# Designing a minibinder for a BLUF domain-containing protein

The target was a BLUF domain-containing protein from Novosphingobium.

Target sequence: MRLWKLSYTSVAVGSHDEALRQAHEICARSEDRNARIGVSSVLTLHRGRFAQVLEGPEDAVRAALRRIIGDPRHHSLTVLADAPLVSRRYGAWAMAYRDPRAFLSEQLDDILQQTADVVRAMKATWH

Starting binder sequence: MSKKRRATIEGEIPADDGDDEVEIKVVITLDENGNIIGILVVIDSGPDIDVDVVVKAEVDDDGYLDVDIEVSVNGDEIDRKYRIPLSALQ

Folding the sequences together gives this model.
Amino acid sequence: MRLWKLSYTSVAVGSHDEALRQAHEICARSEDRNARIGVSSVLTLHRGRFAQVLEGPEDAVRAALRRIIGDPRHHSLTVLADAPLVSRRYGAWAMAYRDPRAFLSEQLDDILQQTADVVRAMKATWH
Amino acid sequence: MSKKRRATIEGEIPADDGDDEVEIKVVITLDENGNIIGILVVIDSGPDIDVDVVVKAEVDDDGYLDVDIEVSVNGDEIDRKYRIPLSALQ
């Protein structure tokens, strides 16, 4: 089974309070499905922008992306990563969030490298 | 139907001398086997506040969820560590 990583950013529809409710709803609605298909995820909401990382079997992650693209609760989706995942994280989750101005970058390689570097630094520091 | 459990951690961090604050909410969802399957991080801050957040979450063999949240607000670093028995989660 090939592991896959997908990440994206998007702009939430509606007011700040509506975006907060949407984030909770997205997490609640997707959790049962993701557990069944072996997908795990991190969802971040900041200043009206969603950022999500999905990991799991390739077919499951790609199917999740199709549902996410069609979701009317956000728009202007930008894929940041869509690539094979070489290894599992050490049985633990680590997430790094940078200032949302960094999420506005259109340079996918820069965003991916920054995220990977922070996760490696976290693991090295918190062993 | 799977029986999921959630840990919710909330906090407010002052950015300046009482003018602004950063609100952070972290929700960690685990499946019935104790695997972490979802993390929601909500950050609410003013437009001129530089915020970096690092969340590390791990379930150990003793049945605890260990969470370390590091926050940098305009260069001021704050670290909060939580050790929560899975039996205490909903």

All structures and binding outcomes described here were computed, not measured.

## The paired strands and their connecting loop

Trial 1 gave the binder valine in place of Ile36, leucine in place of Val41, glutamate in place of Asp48 and aspartate in place of Glu70. Binding was predicted to weaken greatly, so the starting design remained the template, the best design so far. Ile36 had rested against target Trp93, while Val41 had lain against target Met95 and formed backbone hydrogen bonds with target Leu43 and Leu45. The variant could not be placed reliably, leaving the cause open.

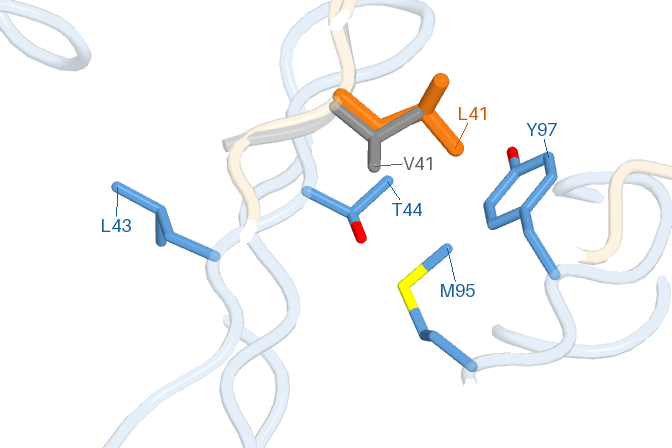
Leucine (orange) in place of Val41 (gray), overlaid on the template's pose near target Leu43, Thr44, Met95 and Tyr97 (blue). Here and below, any dashes link polar atoms that lie close in one sampled model; the text follows the consensus of the predictions, so the two can differ.

Trial 2 put aspartate in place of Arg6, isoleucine in place of Val54 and arginine in place of Val55. A large weakening was predicted, and the edits were dropped. No dependable complex emerged. Arg6 had formed a salt bridge with target Glu31, which aspartate might repel, and the valines had met target Ala96 and Met95 along a strand that might not accommodate larger residues.

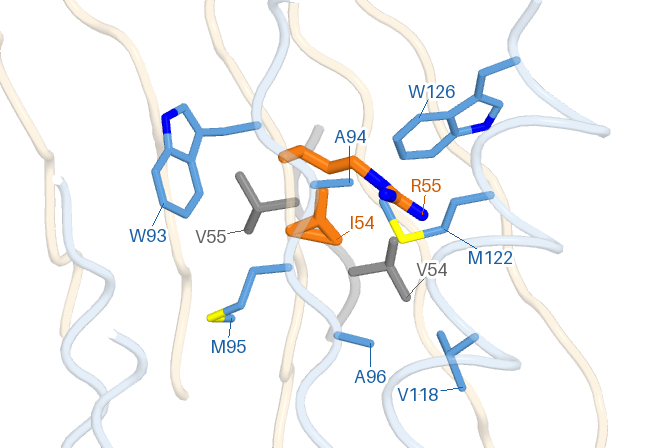
Isoleucine in place of Val54 and arginine in place of Val55, overlaid on the template's pose near target Ala94, Met95 and Ala96.

Trial 3 introduced aspartate in place of Ser45, proline in place of Gly46 and leucine in place of Lys56. These were predicted to strengthen binding and entered the template. Asp45 kept serine's hydrogen bond to target His46 and made a salt bridge with target Arg47, to which Pro46 retained a backbone bond. Leu56 settled against target Ala94, which lysine had only grazed. Charge pairing and nonpolar contact may both have helped.

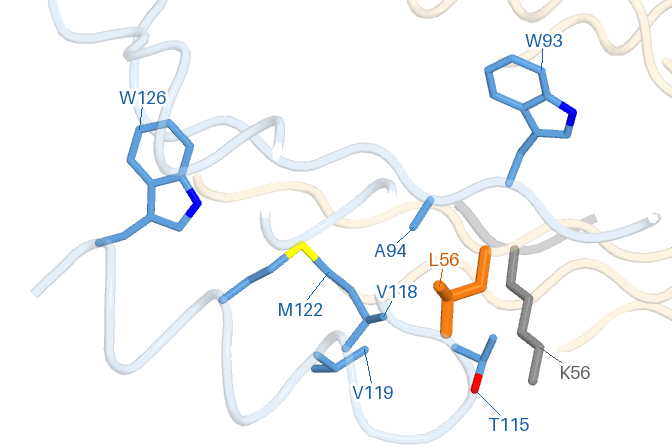
Leucine in place of Lys56, near target Trp93, Ala94, Thr115 and Val119.

In trial 4, tryptophan in place of Ile39 was predicted to weaken binding and was discarded. Like isoleucine, it bonded through its backbone to target Ser41 and Leu43 and touched target Val42 and Trp93. It also reached target Ala94 and Met95, so lost contact was not the explanation. Perhaps the large ring fitted awkwardly on a strand where a β-branched residue is naturally at home.

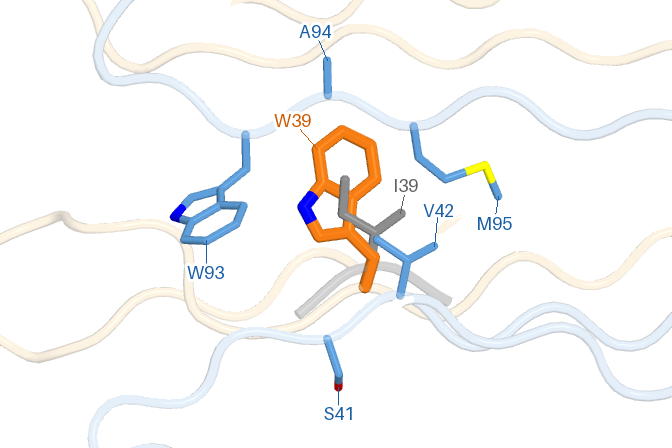
Tryptophan in place of Ile39, near target Val42, Trp93, Ala94 and Met95.

Trial 5 combined tryptophan in place of Asp50, asparagine in place of Glu58 and glutamine in place of Glu77. Predicted binding weakened, and the template stood. Trp50 found new contact with target Asp99 and Ala102, Asn58 exchanged target Gly91 for Trp126, and position 77 stayed clear of the target. Backbone bonds shifted too, with binder Ile37 losing its link to target Ser41, which may have offset the gains.

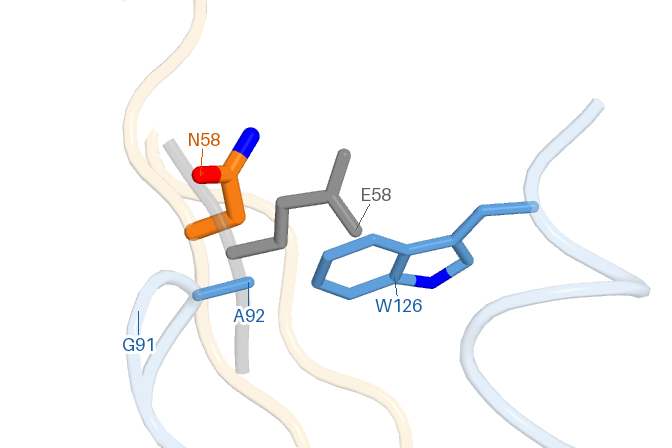
Asparagine in place of Glu58, near target Gly91, Ala92 and Trp126.

Trial 6 put phenylalanine in place of each of Leu40, Val41 and Val51, and valine in place of Ile43. The set was predicted to weaken binding severely and was not kept. Leu40 had nestled against target His24, Cys27 and Leu43, and Ile43 against target His46 and Tyr97. Aromatic rings may have crowded the paired strands, but the modelled arrangement was too uncertain to tell.

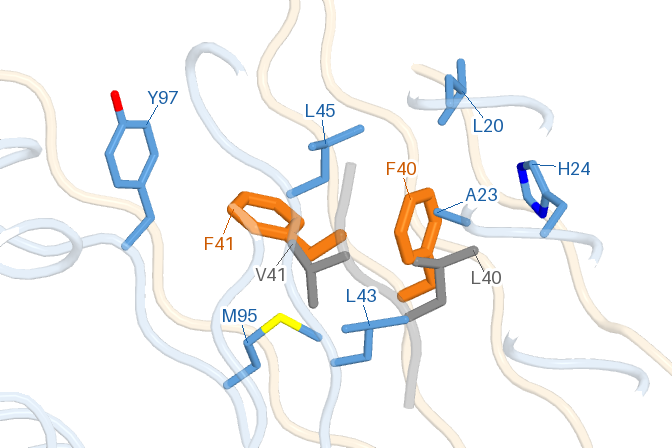
Phenylalanine in place of Leu40 and of Val41, near target His24, Leu43, Leu45 and Met95.

Tyrosine in place of Asp45, the only edit in trial 7, was predicted to weaken binding, so aspartate stayed. Tyrosine still hydrogen-bonded to target His46 and lay against target Arg47, but the salt bridge was gone, as was the backbone bond from binder Ile49 to that arginine. This suggested that negative charge served the loop better than aromatic bulk.

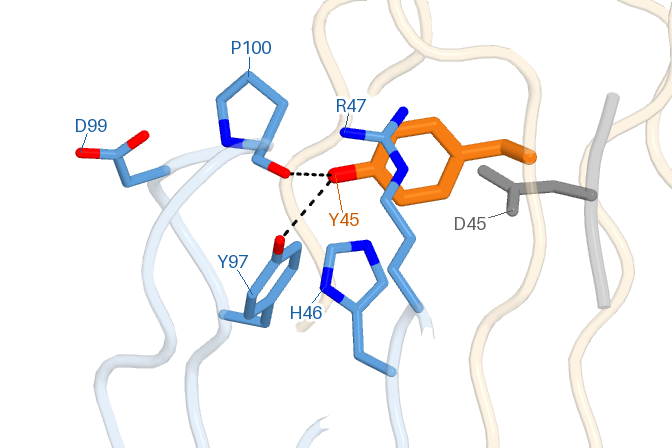
Tyrosine in place of Asp45, near target His46 and Arg47.

## The face against the target's helix

Trial 8 brought leucine in place of Lys4, methionine in place of Lys25, valine in place of Ile49 and asparagine in place of Asp62. Together they were predicted to strengthen binding, and all were carried forward. Leu4 still touched target Glu31 but gave up lysine's salt bridge with target Asp32. Met25 made fuller contact with target His24, Val49 kept the backbone bond to target Arg47, and Asn62 stayed off the interface. Added nonpolar contact may have helped, though no edit could be credited alone.

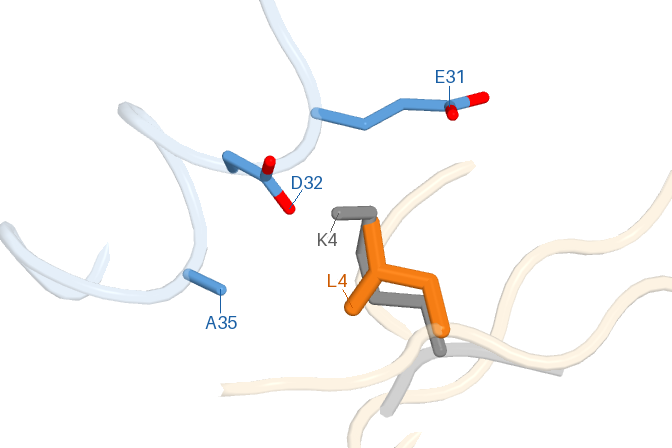
Leucine in place of Lys4, near target Glu31, Asp32 and Ala35.

With arginine in place of Val27, trial 9 was predicted to strengthen binding and supplied the next template. Valine had made no lasting contact, whereas the long arginine side chain hydrogen-bonded to target His24, as binder Met25 lost its hold there. Reaching this polar partner probably contributed, perhaps along with a new contact between binder Asp68 and target Met122.

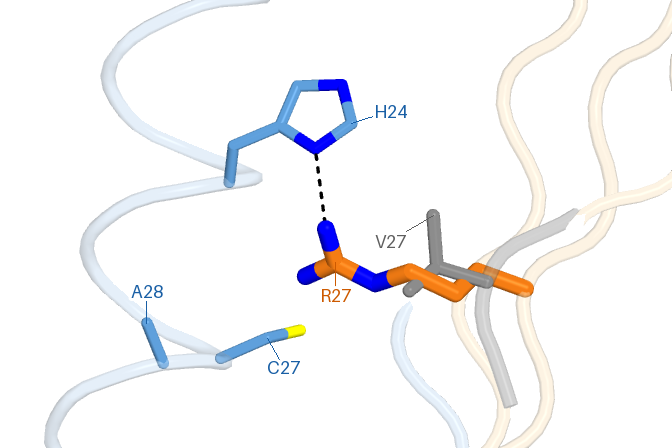
Arginine in place of Val27, near target His24, Cys27 and Ala28.

Trial 10, serine in place of Asp31, left predicted binding essentially unchanged and was not adopted. Aspartate had merely brushed target Ala35, and serine made no consistent contact, as might be expected of a peripheral loop position.

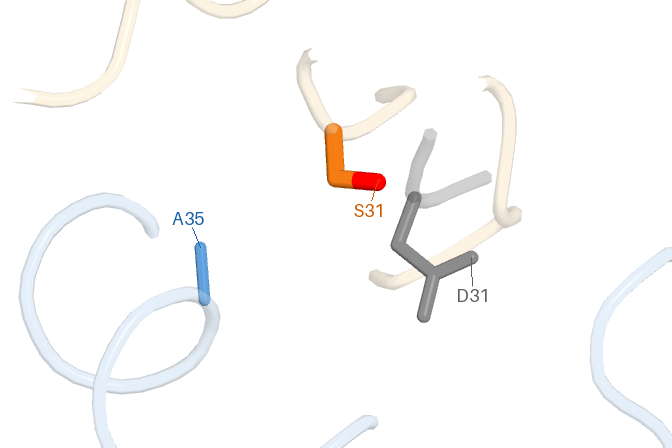
Serine in place of Asp31, near target Ala35.

Trial 11 joined phenylalanine in place of Ile37, isoleucine in place of Val42 and asparagine in place of Asp52. The prediction was for weaker binding, and the edits were set aside. Phe37 added target Ser40 to its contacts and Ile42 added target His24, but binder Arg27 lost its hydrogen bond to that histidine, possibly through crowding. Asn52 also lacked aspartate's salt bridge with target Arg98.

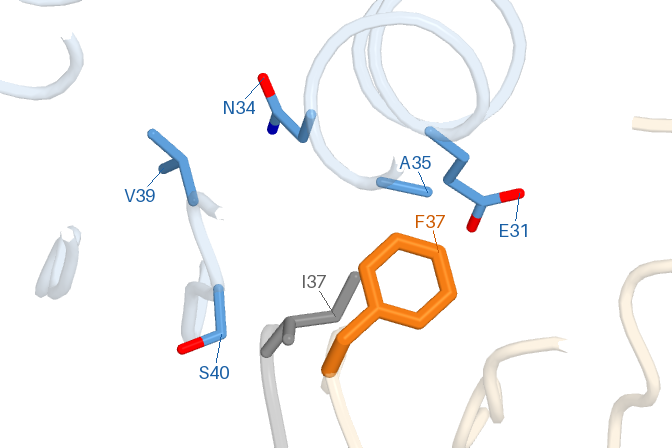
Phenylalanine in place of Ile37, near target Glu31, Ala35 and Ser40.

## Along the strand edges and their flanks

In trial 12, glycine in place of Asp52 was predicted to strengthen binding, and it joined the template. Glycine only skimmed target Arg98, which formed a salt bridge with binder Asp50 instead. Removing the side chain may have let the strand and loop settle while preserving a charge pair, although the contacts did not fully explain the gain.

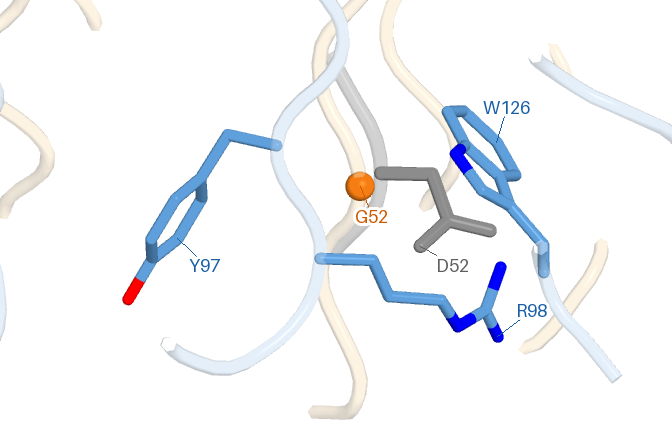
Glycine in place of Asp52, near target Tyr97, Arg98 and Trp126.

Alanine in place of Val53, in trial 13, was predicted to weaken binding sharply, and valine was retained. The backbone bond at this position moved from target Tyr97 to Ala96. Binder Asp50 lost its salt bridge, and binder Val55 lost side-chain contact with target Met95. Valine, which favors β structure, probably kept the strand aligned.

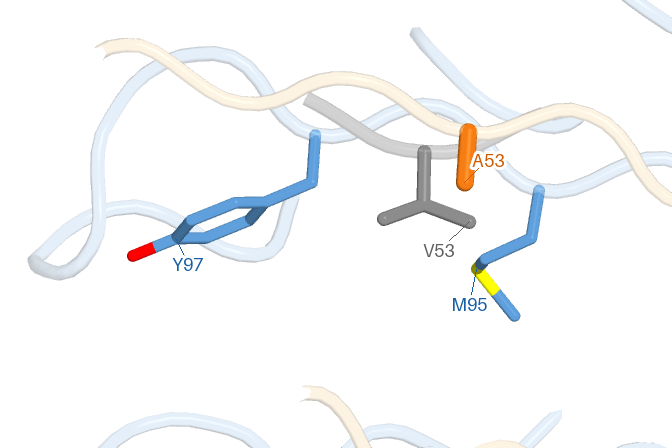
Alanine in place of Val53, near target Met95 and Tyr97.

Trial 14 used alanine in place of Ile37, phenylalanine in place of Ile39 and glutamine in place of Glu70. Much weaker binding was predicted, and none was kept. Ala37 preserved its backbone bond but no longer reached target Glu31 or Ala35, and Gln70 lost the salt bridge that glutamate had by then made with target Lys123. Phe39 had the same partners as isoleucine. Any of these edits could have contributed.

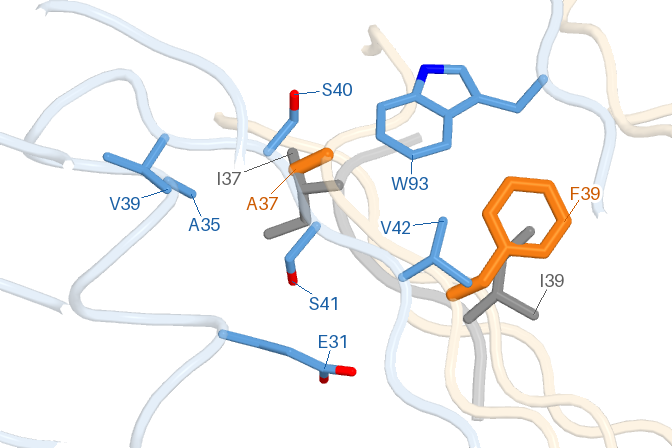
Phenylalanine in place of Ile39 and alanine in place of Ile37, near target Glu31, Ala35, Val42 and Trp93.

Trial 15 put alanine in place of Leu40, which was predicted to weaken binding and was rejected. Leucine had filled the space by target His24, Cys27 and Leu43, which alanine scarcely reached, and binder Val42 lost contact with target Leu20. A new salt bridge from binder Arg27 to target Glu31 apparently could not compensate.

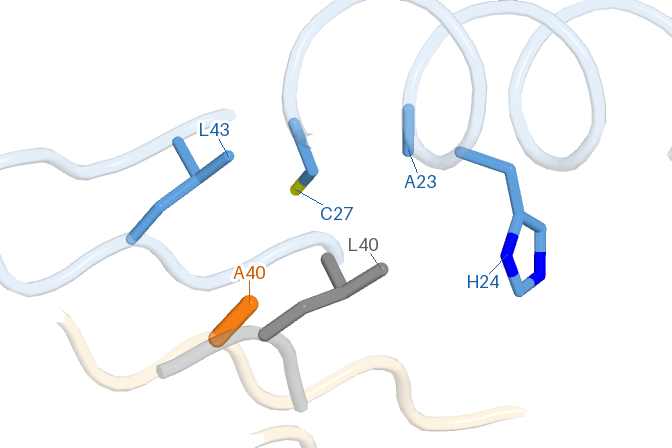
Alanine in place of Leu40, near target His24, Cys27 and Leu43.

Predicted binding also weakened with leucine in place of Ile37 in trial 16, so isoleucine remained. Leucine kept the backbone bond to target Ser41 and the contact with target Ala35, but lost target Glu31. Since the two residues are isomers, shape seemed to matter more than size.

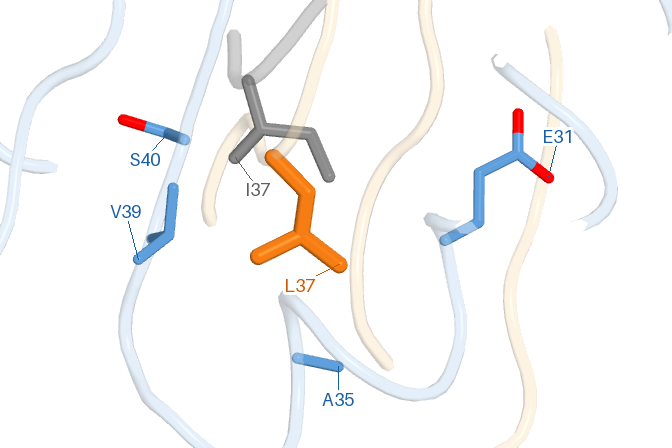
Leucine in place of Ile37, near target Glu31, Ala35 and Ser40.

In trial 17, alanine in place of Ile43 was predicted to weaken binding greatly and was discarded. Alanine kept the backbone bond to target Leu45 and still touched target His46, but not Tyr97. Farther away, binder Val55, Glu58 and Val59 lost contacts, suggesting that isoleucine also steadied the neighboring strand.

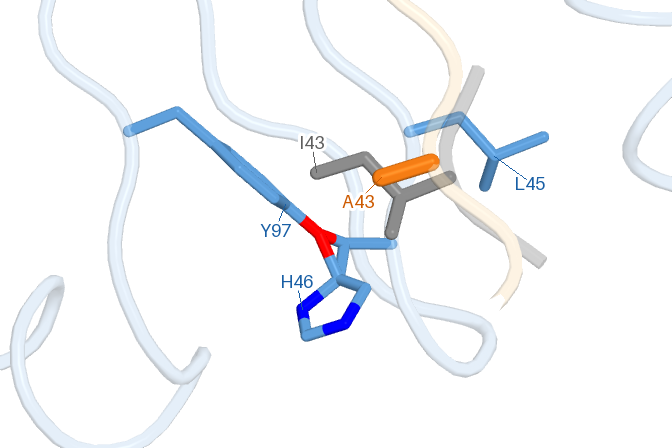
Alanine in place of Ile43, near target Leu45, His46 and Tyr97.

Trial 18 combined glutamate in place of Ser2, glutamine in place of Asp45, asparagine in place of Asp48 and tyrosine in place of Glu77. They were predicted to weaken binding drastically, and the template was unchanged. No trustworthy complex was obtained. Asp45 and Glu77 had formed salt bridges with target Arg47 and Lys123, so losing those charges was a plausible cause.

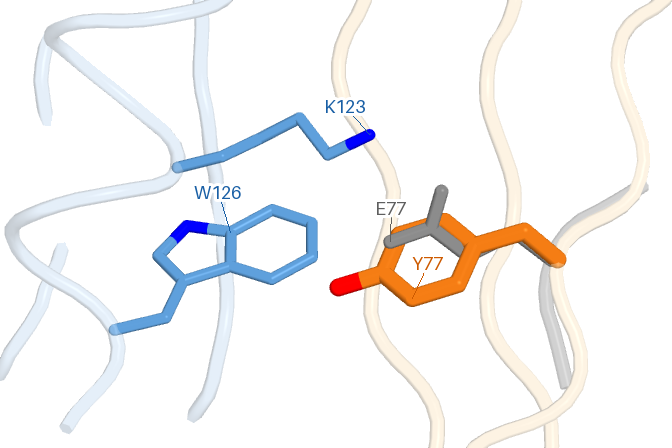
Tyrosine in place of Glu77, overlaid on the template's pose near target Lys123 and Trp126.

## The interface as a whole

The best design came from trial 12 and carried the edits of trials 3, 8, 9 and 12. It was predicted to bind far more strongly than the starting design, with a confidently modelled interface.

Final binder sequence: MSKLRRATIEGEIPADDGDDEVEIMVRITLDENGNIIGILVVIDDPPDVDVGVVVLAEVDDNGYLDVDIEVSVNGDEIDRKYRIPLSALQ

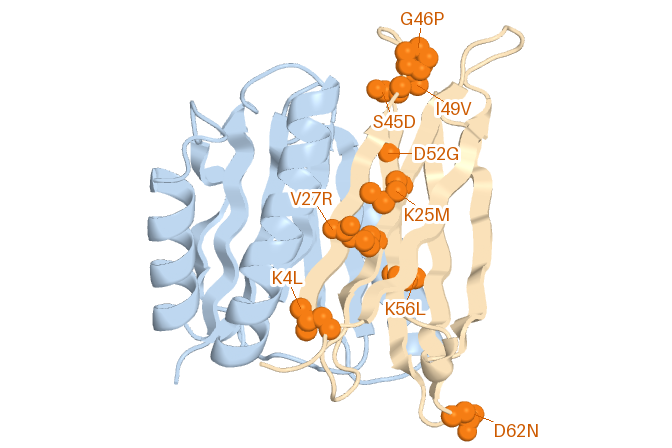
The final complex, with the target pale blue, the binder pale orange and side chains that differ from the start as orange spheres.

The predictions favored a binder that paired with two target strands, with binder residues 37 to 43 running along target Ser41 to Leu45, and 53 to 59 along target Tyr97 to Gly91. These strands were best served by branched aliphatic side chains, particularly Ile37, Ile39, Leu40, Ile43 and Val53.

Around that core, the predictions favored an acid at binder position 45 for target Arg47, arginine at 27 for target His24, and glycine at 52, with Asp50 meeting target Arg98. Binder Arg6 paired with target Glu31, Glu70 and Glu77 with target Lys123, and Leu56 covered a nonpolar patch around target Ala94, though none of these was tested alone.

The edits to avoid, by these predictions, were alanine at binder positions 40, 43 or 53, leucine at 37, tryptophan at 39 and an uncharged residue at 45. Phenylalanine in the paired strands appeared only in combinations predicted to weaken binding, and reaching more of the target did not by itself make a better design.